Mutating a minibinder against a Lysobacter host attachment protein

The target is a host attachment protein from Lysobacter, or possibly one domain of it. Its binding site spans strands, neighbouring helices and a loop.

Target sequence: MKTWILVADEAHARLFESERLDGELSEVADFVHPEAHHADRGHRDRLPRAHQSVGSARHGIEPRTSTEEKVTREFAAELSEFLNEARVAHRYDHLVLMAAPAFLGSVRSELDPQVARMVTHALDKQITDASVDRIRDELRHLH

Starting binder, 70 residues: SLEEKHDEFAKKALEELKKKGASEAMLEEAQLFFILLRERVKSLGSETFSEELIEKTIENYVRYLERKYR

Modelled complex:
């Protein structure tokens, strides 16, 4: 029995394989989402360092959440495609999800229904940059 | 080094995309990915990455990119 563990946020994901939840983790994939980094490439803008006059804030017509949702959905879709291809290839039997709260919902909503059925645990954990030992510790708290 | 191996795999991948006629937009997105992945390899090091993982990561992304730009 092989379990895959996805540890992710809106910009990065790490995918591990383990034969037992209390066993060793093997890293099987790493994901980087370029669009999450695109908008903030250090583009310099002259911002006030202190309050100026009332109403000095610029009002963007486009909702930031709408653009953020699209970028996040694209990354979740990329991950879902990979997980489904691996399911068809019989590379795992169970799936554990660990993701930042907002991203966890996006990933779950984008999963192919057959992949979703293989999810045994879904945890709100923002530990994408954590050591393998920390990730293993989180897994040991599962049944 | 892992950074050197990353650069080898990335160069090969970009050359293959160019041979297949990848658009400028596709090549720009691929180049951004390789820059960001290289920074992850540098930052996380051999505790996270191996030569095999880097190669697989690049292969998976190129495949995804080819589907996106089809």
């Amino acid at each position: 029995m092989k379990t895959w563990i996805l540890v992710a946020d809106e910009a990065h994901a790490r995918l591990f394989e383990s034969e037992r939840l209390d066993g060793e983790l093997s890293e099987v994939a790493d994901f980087v989402h370029p669009e999450a980094h695109h908008a903030d490439r250090g583009h310099r803008d002259r911002l006030p360092r202190a309050h100026q006059s009332v109403g000095s804030a610029r009002h963007g017509i486009e909702p930031r959440t709408s653009t953020e949702e699209k970028v996040t959905r694209e990354f979740a879709a990329e991950l879902s495609e990979f997980l489904n291809e691996a399911r068809v290839a019989h590379r795992y039997d169970h799936l554990v999800l660990m993701a930042a709260p907002a991203f966890l919902g996006s990933v779950r909503s984008e999963l192919d229904p057959q992949v979703a059925r293989m999810v045994t645990h879904a945890l709100d954990k923002q530990i994408t940059d954590a050591s393998v030992d920390r990730i293993r510790d989180e897994l040991r708290h599962l049944h | 080094s892992l950074e050197e191996k990353h650069d080898e795999f990335a160069k090969k991948a970009l050359e293959e995309l160019k041979k297949k006629g990848a658009s400028e937009a596709m090549l720009e997105e691929a180049q951004l990915f390789f820059i960001l992945l290289r920074e992850r390899v540098k930052s996380l090091g051999s505790e996270t990455f191996s030569e095999e993982l880097i190669e697989k990561t690049i292969e998976n992304y190129v495949r995804y990119l080819e589907r996106k730009y089809r």

On the target, V32 and P34 form a small nonpolar patch, while E27, D30, E35, E78, E81 and E85 supply negative charge. The binder meets this surface mainly through helices 2 and 3. All structures and binding outcomes here come from computation, and none has been measured. Each round mutates the current lead and is compared with it, beginning with the starting design.

Round 1. What is the expected binding outcome of F33D, L36D and N60P?

Prediction: Probably diminished binding. In the lead, F33 and L36 of helix 2 cover target V32 and P34, and N60 of helix 3 rests against target F82. The variant cannot be placed reliably on the target. Charges on a nonpolar patch and a proline within a helix are both plausible causes.

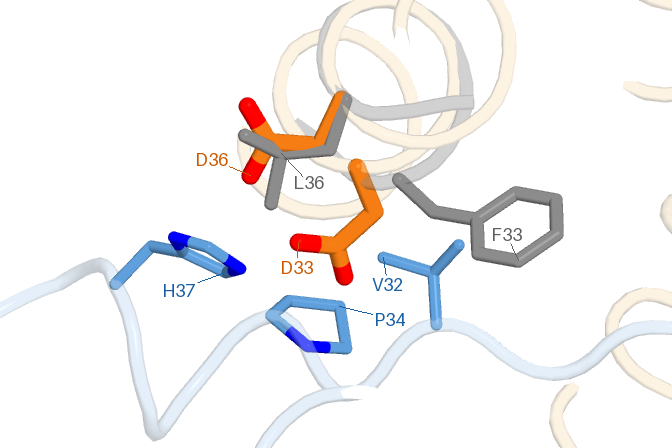
L36D and F33D are laid onto the earlier pose, with old side chains gray, new ones orange, and target V32, P34 and H37 blue. Throughout, dashed lines are the polar contacts of just the one model drawn; the text counts only contacts that most of the models share.

Round 2. Do T48S, F49K and Y64N improve or worsen binding?

Prediction: They worsen it. In the binder's loop, T48 grazes the target and F49 lies against target D30, while Y64 of helix 3 meets target E78. No dependable complex emerges after the mutations, perhaps because two broad aromatic surfaces disappear together.

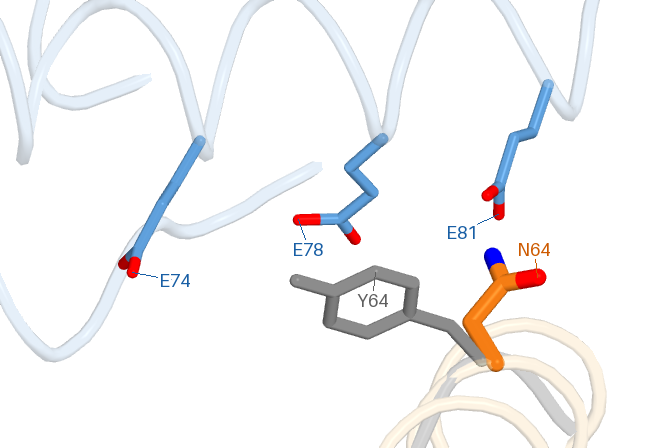
Y64N is laid onto the earlier pose beside target E74, E78 and E81.

Round 3. How does the variant with R40K, T57D and R67E bind compared with the current lead?

Prediction: It binds more weakly, with an uncertain placement. In the lead, R40 of helix 2 forms a salt bridge with target D30. On helix 3, T57 hydrogen bonds to that residue's backbone and R67 pairs with target E81 and E85. Both new acids would face target acids, so repulsion is a likely contributor.

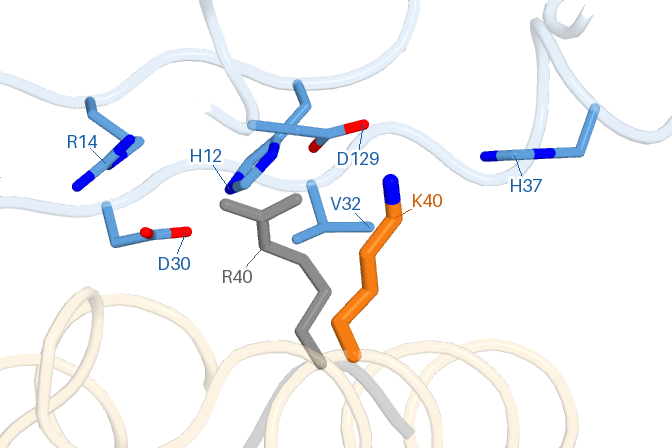
R40K is shown with target residues including H12, R14, D30 and D129.

Round 4. What outcome is expected from L36M, K56V and Y64H?

Prediction: Probably reduced binding. Binder L36 touches target V32, P34 and H37, binder K56 sits near the like charge of target R91, and binder Y64 leans on target E78. Although valine removes a possible repulsion from helix 3, the variant has no convincing bound arrangement. Altered packing at the other two positions may outweigh any relief.

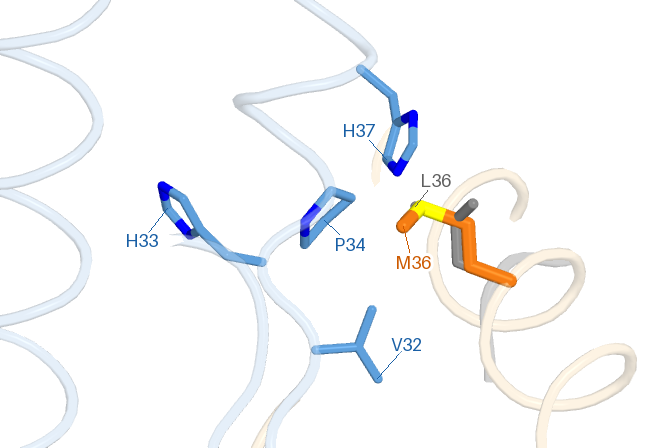
L36M is shown with target V32, H33, P34 and H37.

Round 5. Does E24P improve or worsen binding?

Prediction: Neither; it looks neutral. This helix 2 position makes no lasting target contact as either glutamate or proline. It probably lies near the start of the helix, where proline is often tolerated. The mutation is not kept.

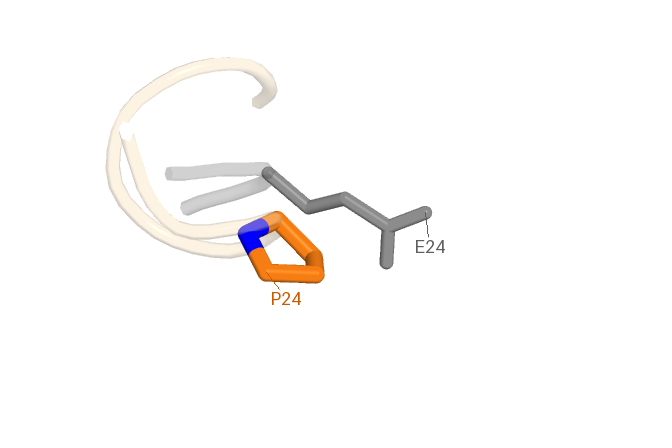
E24P is shown with no target residue close enough to draw.

Round 6. How does the variant with L36N, L37I and L53V compare with the current lead?

Prediction: It binds less tightly. In the lead, L36 covers the nonpolar patch, L37 just reaches target V32, and L53 of helix 3 lies over target E27 and A29. The variant's position is unresolved. Asparagine is polar, and isoleucine and valine suit helices less well than leucine, so both packing and helix stability may suffer.

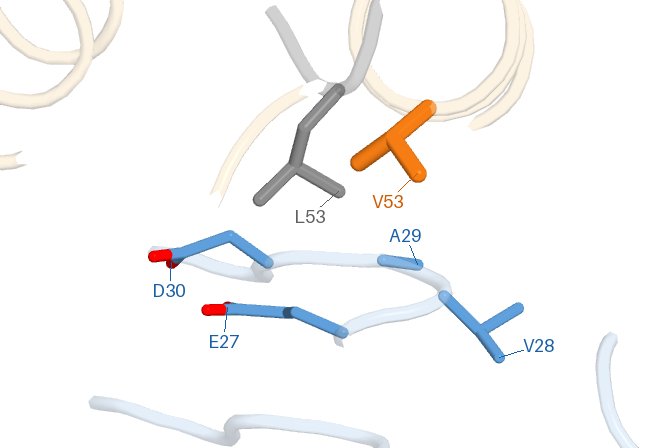
L53V is shown with target E27, V28, A29 and D30.

Round 7. What is the expected effect of L32M, L36Y and R40Q?

Prediction: Probably weaker binding. These helix 2 mutations replace two leucines touching target P34 and an arginine that lies along target H12 and pairs with D30. No reliable binding mode remains. Glutamine cannot form the salt bridge and tyrosine may crowd the patch, but their effects cannot be separated.

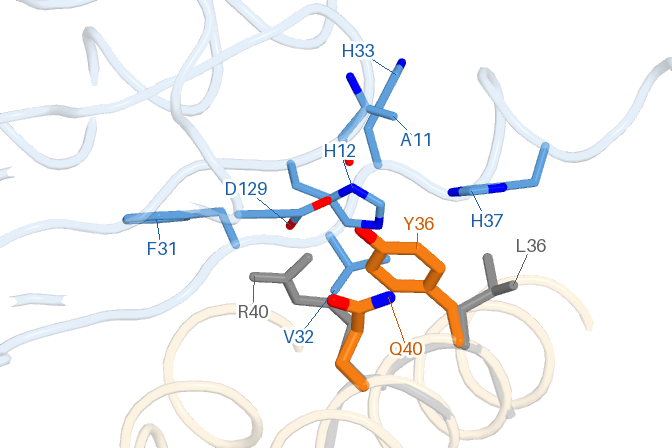
L36Y and R40Q are laid onto the earlier pose near target H12, V32, H37 and D129.

Round 8. Does E29K help or hurt binding?

Prediction: Neither; binding looks unchanged. On helix 2, binder E29 sits near the like charge of target E35, and lysine turns that encounter into a salt bridge. The contacts do not explain why this brings no gain, though salt bridges exposed to water often contribute little. The lead keeps E29.

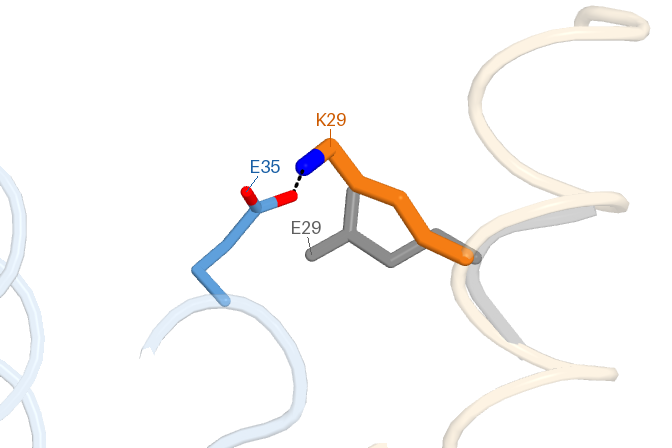
E29K is shown with target E35.

Round 9. How does the variant with E29D, F33L and L53M bind relative to the current lead?

Prediction: It binds more weakly. Binder position 29, near target E35 in the lead, stays acidic. Binder F33, against target V32 and P34, and binder L53, against target E27 and A29, give way to other nonpolar residues. Yet the complex becomes uncertain, which suggests that shape matters as well as chemical class.

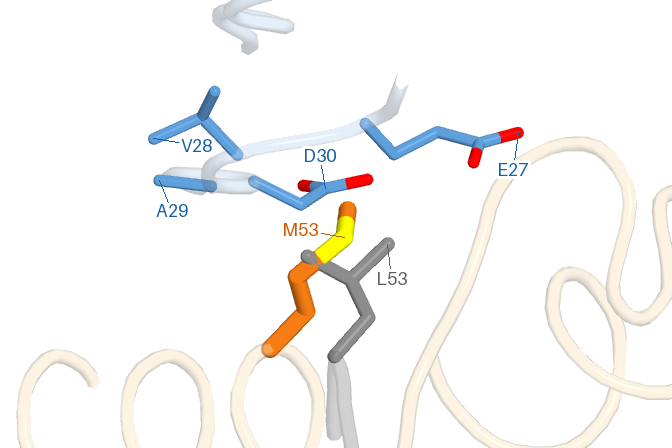
L53M is shown with target E27, V28, A29 and D30.

Round 10. What binding outcome is expected for L32G, S46G and Y64F?

Prediction: Probably diminished binding, with no clear docking position. In the lead, L32 touches target P34, Y64 touches target E78, and loop residue S46 has no regular partner. Glycine at 32 removes a packing side chain and may loosen helix 2, although the loop change or the lost tyrosine hydroxyl could also matter.

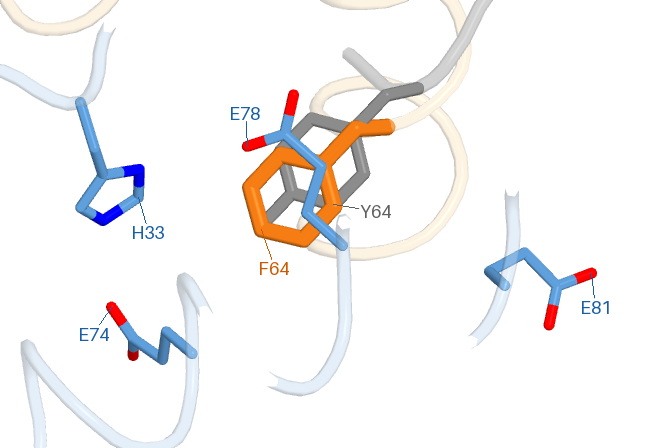
Y64F is shown with target H33, E74, E78 and E81.

Round 11. Do I35Q, L36F and K56F strengthen or weaken binding?

Prediction: They weaken it. Binder I35 has no persistent target contact, L36 sits on the nonpolar patch, and K56 lies near target R91. The variant's contacts cannot be assigned with confidence. A rigid ring at 36 may fit poorly, and glutamine at 35 might disturb the binder's own packing.

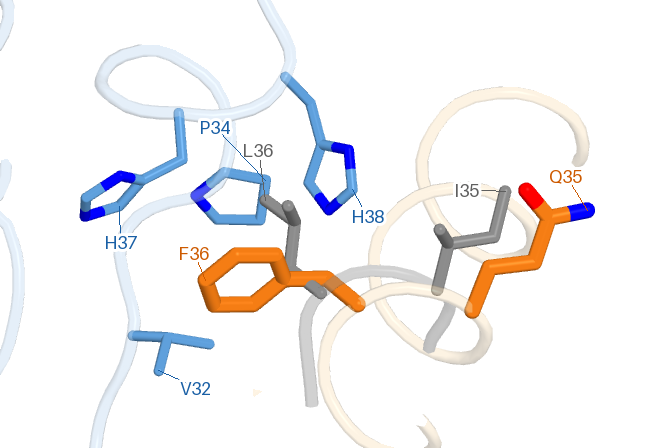
L36F and I35Q are shown with target V32, P34, H37 and H38.

Round 12. How does the variant with L32K, L36A and T57I compare with the current lead?

Prediction: It binds less well and finds no settled position. The mutations remove both binder leucines that touch target P34, along with the threonine that hydrogen bonds to the backbone of target D30. Any of the three could be responsible.

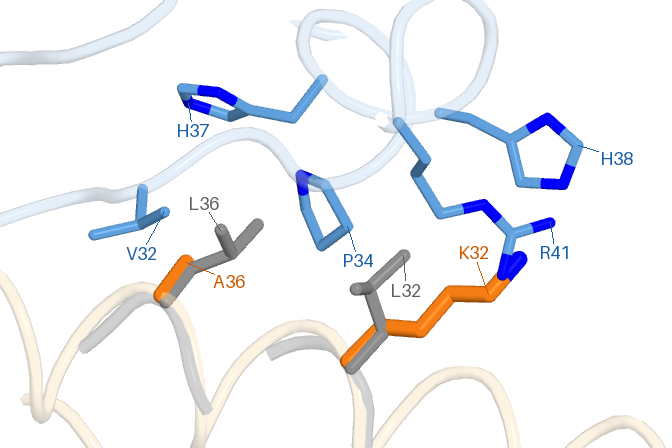
L36A and L32K are laid onto the earlier pose near target V32, P34, H37, H38 and R41.

Round 13. What is the expected outcome of T57I alone?

Prediction: Probably diminished binding. This single mutation is enough to leave the complex in doubt. Binder T57 lies close enough to hydrogen bond to the backbone of target D30. Isoleucine lacks the hydroxyl and is larger, so it may simply not fit this close approach to the strand.

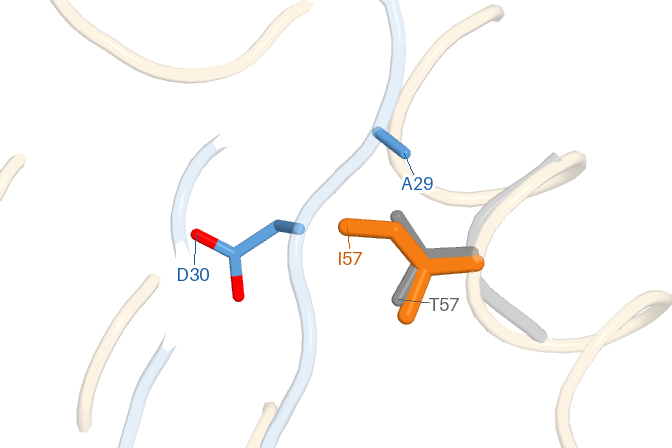
T57I is laid onto the earlier pose beside target A29 and D30.

Round 14. Do L36F, E47L and Y61F improve or worsen binding?

Prediction: They worsen it. In the lead, L36 and Y61 both touch target P34, while loop residue E47 has no stable target partner. The variant yields no trustworthy complex. As in round 11, phenylalanine may crowd position 36, but neither round isolates it. The starting design remains the current lead.

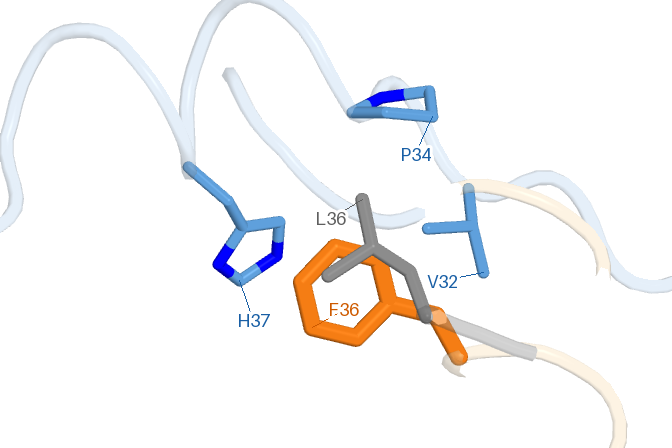
L36F is shown with target V32, P34 and H37.

Round 15. How does the Y61K variant bind compared with the current lead?

Prediction: It binds far more tightly. Tyrosine at this helix 3 position rests against target P34. Lysine preserves that contact and adds a hydrogen bond to the backbone of target V32 and a salt bridge with target E78. A hydrocarbon chain with a charged tip seems well suited to this border between nonpolar and acidic surfaces. The variant becomes the current lead.

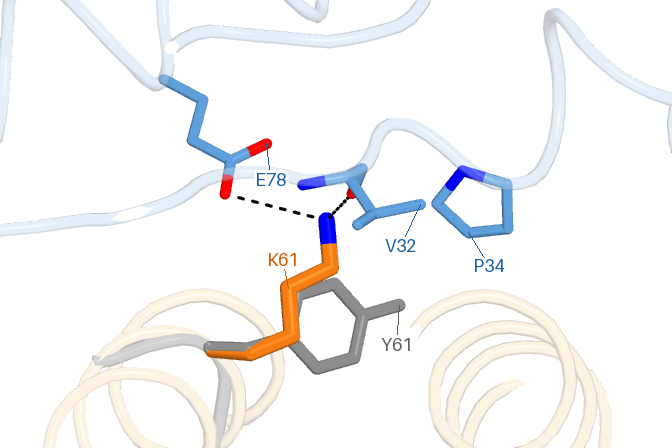
Y61K is shown with target V32, P34 and E78.

Round 16. What is the expected binding outcome of L36A, S43R and T57A?

Prediction: Probably improved binding. On helix 2, S43 has no consistent partner, whereas R43 forms a salt bridge with target D129. Binder A36 still touches target P34 but gives up V32 and H37, and A57 only brushes target D30, against which threonine rests in the lead. Elsewhere, binder R40 gains packing against target D30, binder E29 is no longer near target E35, and binder K61 loses its backbone hydrogen bond.

The new charge pair may help, and smaller side chains may let the helices settle differently, but no single mutation can take the credit. All three are carried forward, including L36A, which in round 12 belongs to a set predicted to bind more weakly.

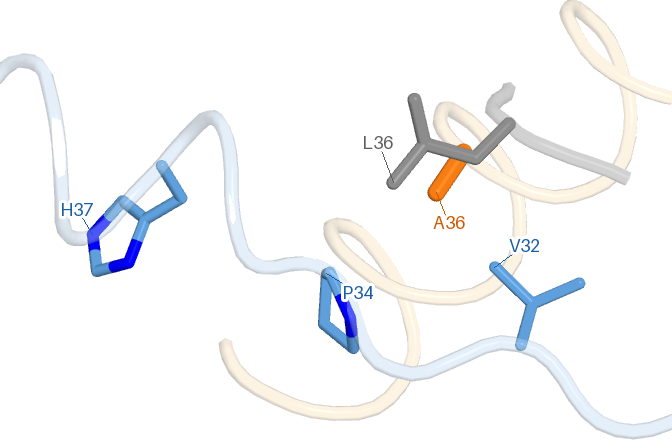
L36A is shown with target V32, P34 and H37.

Round 17. Does K61I improve or worsen binding?

Prediction: It worsens it. The binder trades its salt bridge with target E78 for nonpolar contact with target V32. Binder F33 also shifts from target V32 to H33 and P34, and binder N60 picks up target F31. The added packing apparently cannot replace the charge pair, so K61 stays.

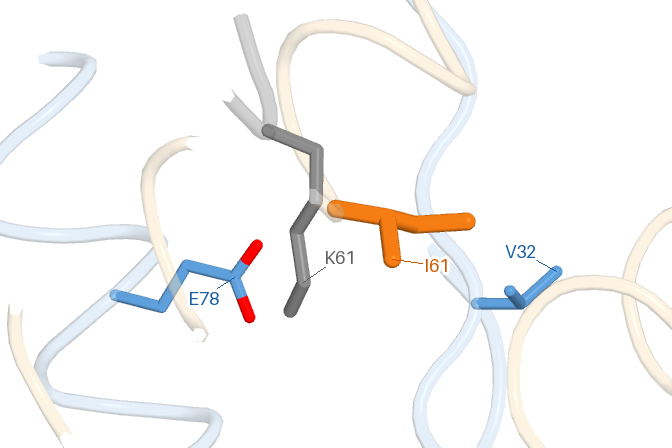
K61I is shown with target V32 and E78.

Round 18. How does the variant with E29S, V41I and S50K compare with the current lead?

Prediction: It binds more tightly. In this lead, E29 lies near the like charge of target E74, whereas serine is uncharged and only skims target E35. Binder positions 41, in helix 2, and 50, in the loop, make no sustained target contact before or after. Less repulsion and a more positive binder may suit this acidic site, though the contributions are not separated. All three mutations are kept.

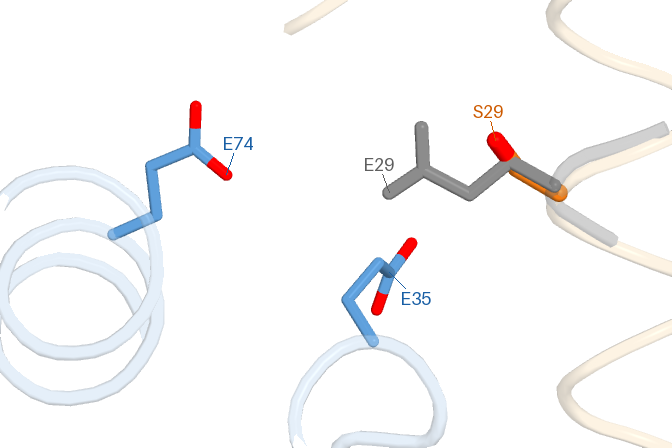
E29S is shown with target E35 and E74.

Round 19. What outcome is expected from L53E, K56R and R63Q?

Prediction: Probably greatly diminished binding. On helix 3, L53 lies across target E27, A29 and D30, and glutamate replaces that packing with a like charge beside E27. R63Q removes a salt bridge with target E85. Binder R56 gains hydrogen bonds to the backbone of target E27 and V28, where lysine only grazes V28, and binder A36 gains contact with target V32. These additions seem too small to offset the losses, and the mutations are dropped.

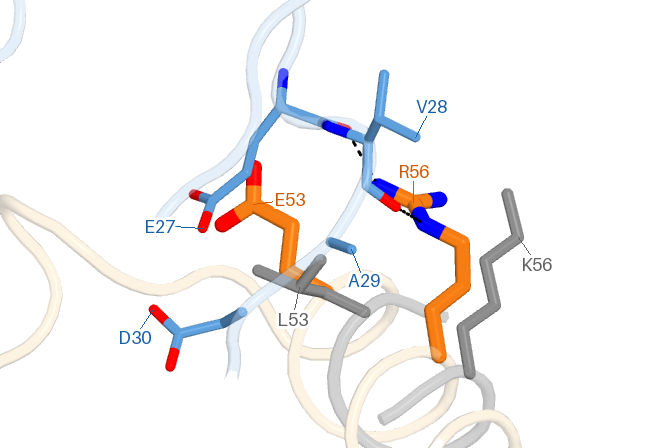
L53E and K56R are shown with target E27, V28, A29 and D30.

The best design overall is the lead from round 18, carrying E29S, L36A, V41I, S43R, S50K, T57A and Y61K. It is predicted to bind far better than the start, and its interface is modelled with confidence.

Final sequence: SLEEKHDEFAKKALEELKKKGASEAMLESAQLFFIALRERIKRLGSETFKEELIEKAIENKVRYLERKYR

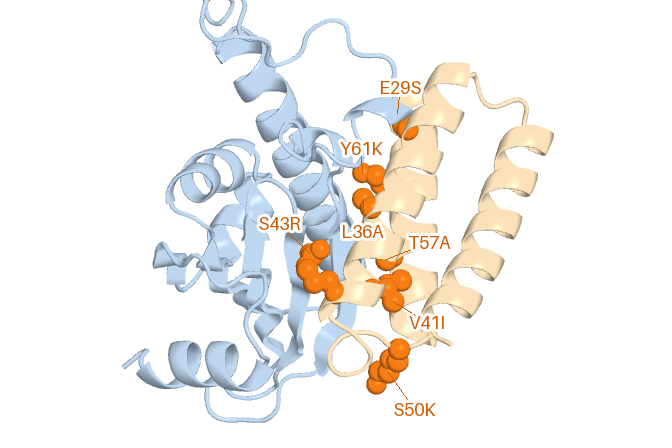
The whole final complex is shown with the target pale blue, the binder pale orange, and side chains that differ from the start as orange spheres.

The predictions favor a binder that covers the small nonpolar patch and meets the surrounding acids with long, positive side chains. Binder L32 and A36 cover target P34, while binder F33 and L37 cover target V32. Binder F49 and L53 lay nonpolar surface along the target strand from E27 to D30, and binder L44, N60 and Y64 rest against target D129, F82 and E78, respectively.

Among the charges, binder K61 opposite target E78 has the clearest support, from two single-mutation rounds. Binder R40 pairs with target D30 and D129, and binder R43 with D129. Along helix 3, R63 pairs with target E85, R67 with target E81 and E85, and K68 with target E74. Their individual worth is untested, and the neutral result for E29K shows that an added salt bridge need not help.

The predictions also accept alanine at binder positions 36 and 57 when K61 and R43 are present, and serine at 29. They disfavor isoleucine at 57 or in place of K61. With less certainty, because the mutations come in groups, they argue against acids facing the nonpolar patch or the target's own acids, aromatic rings at 36, and proline or glycine within the contacting stretches of the helices.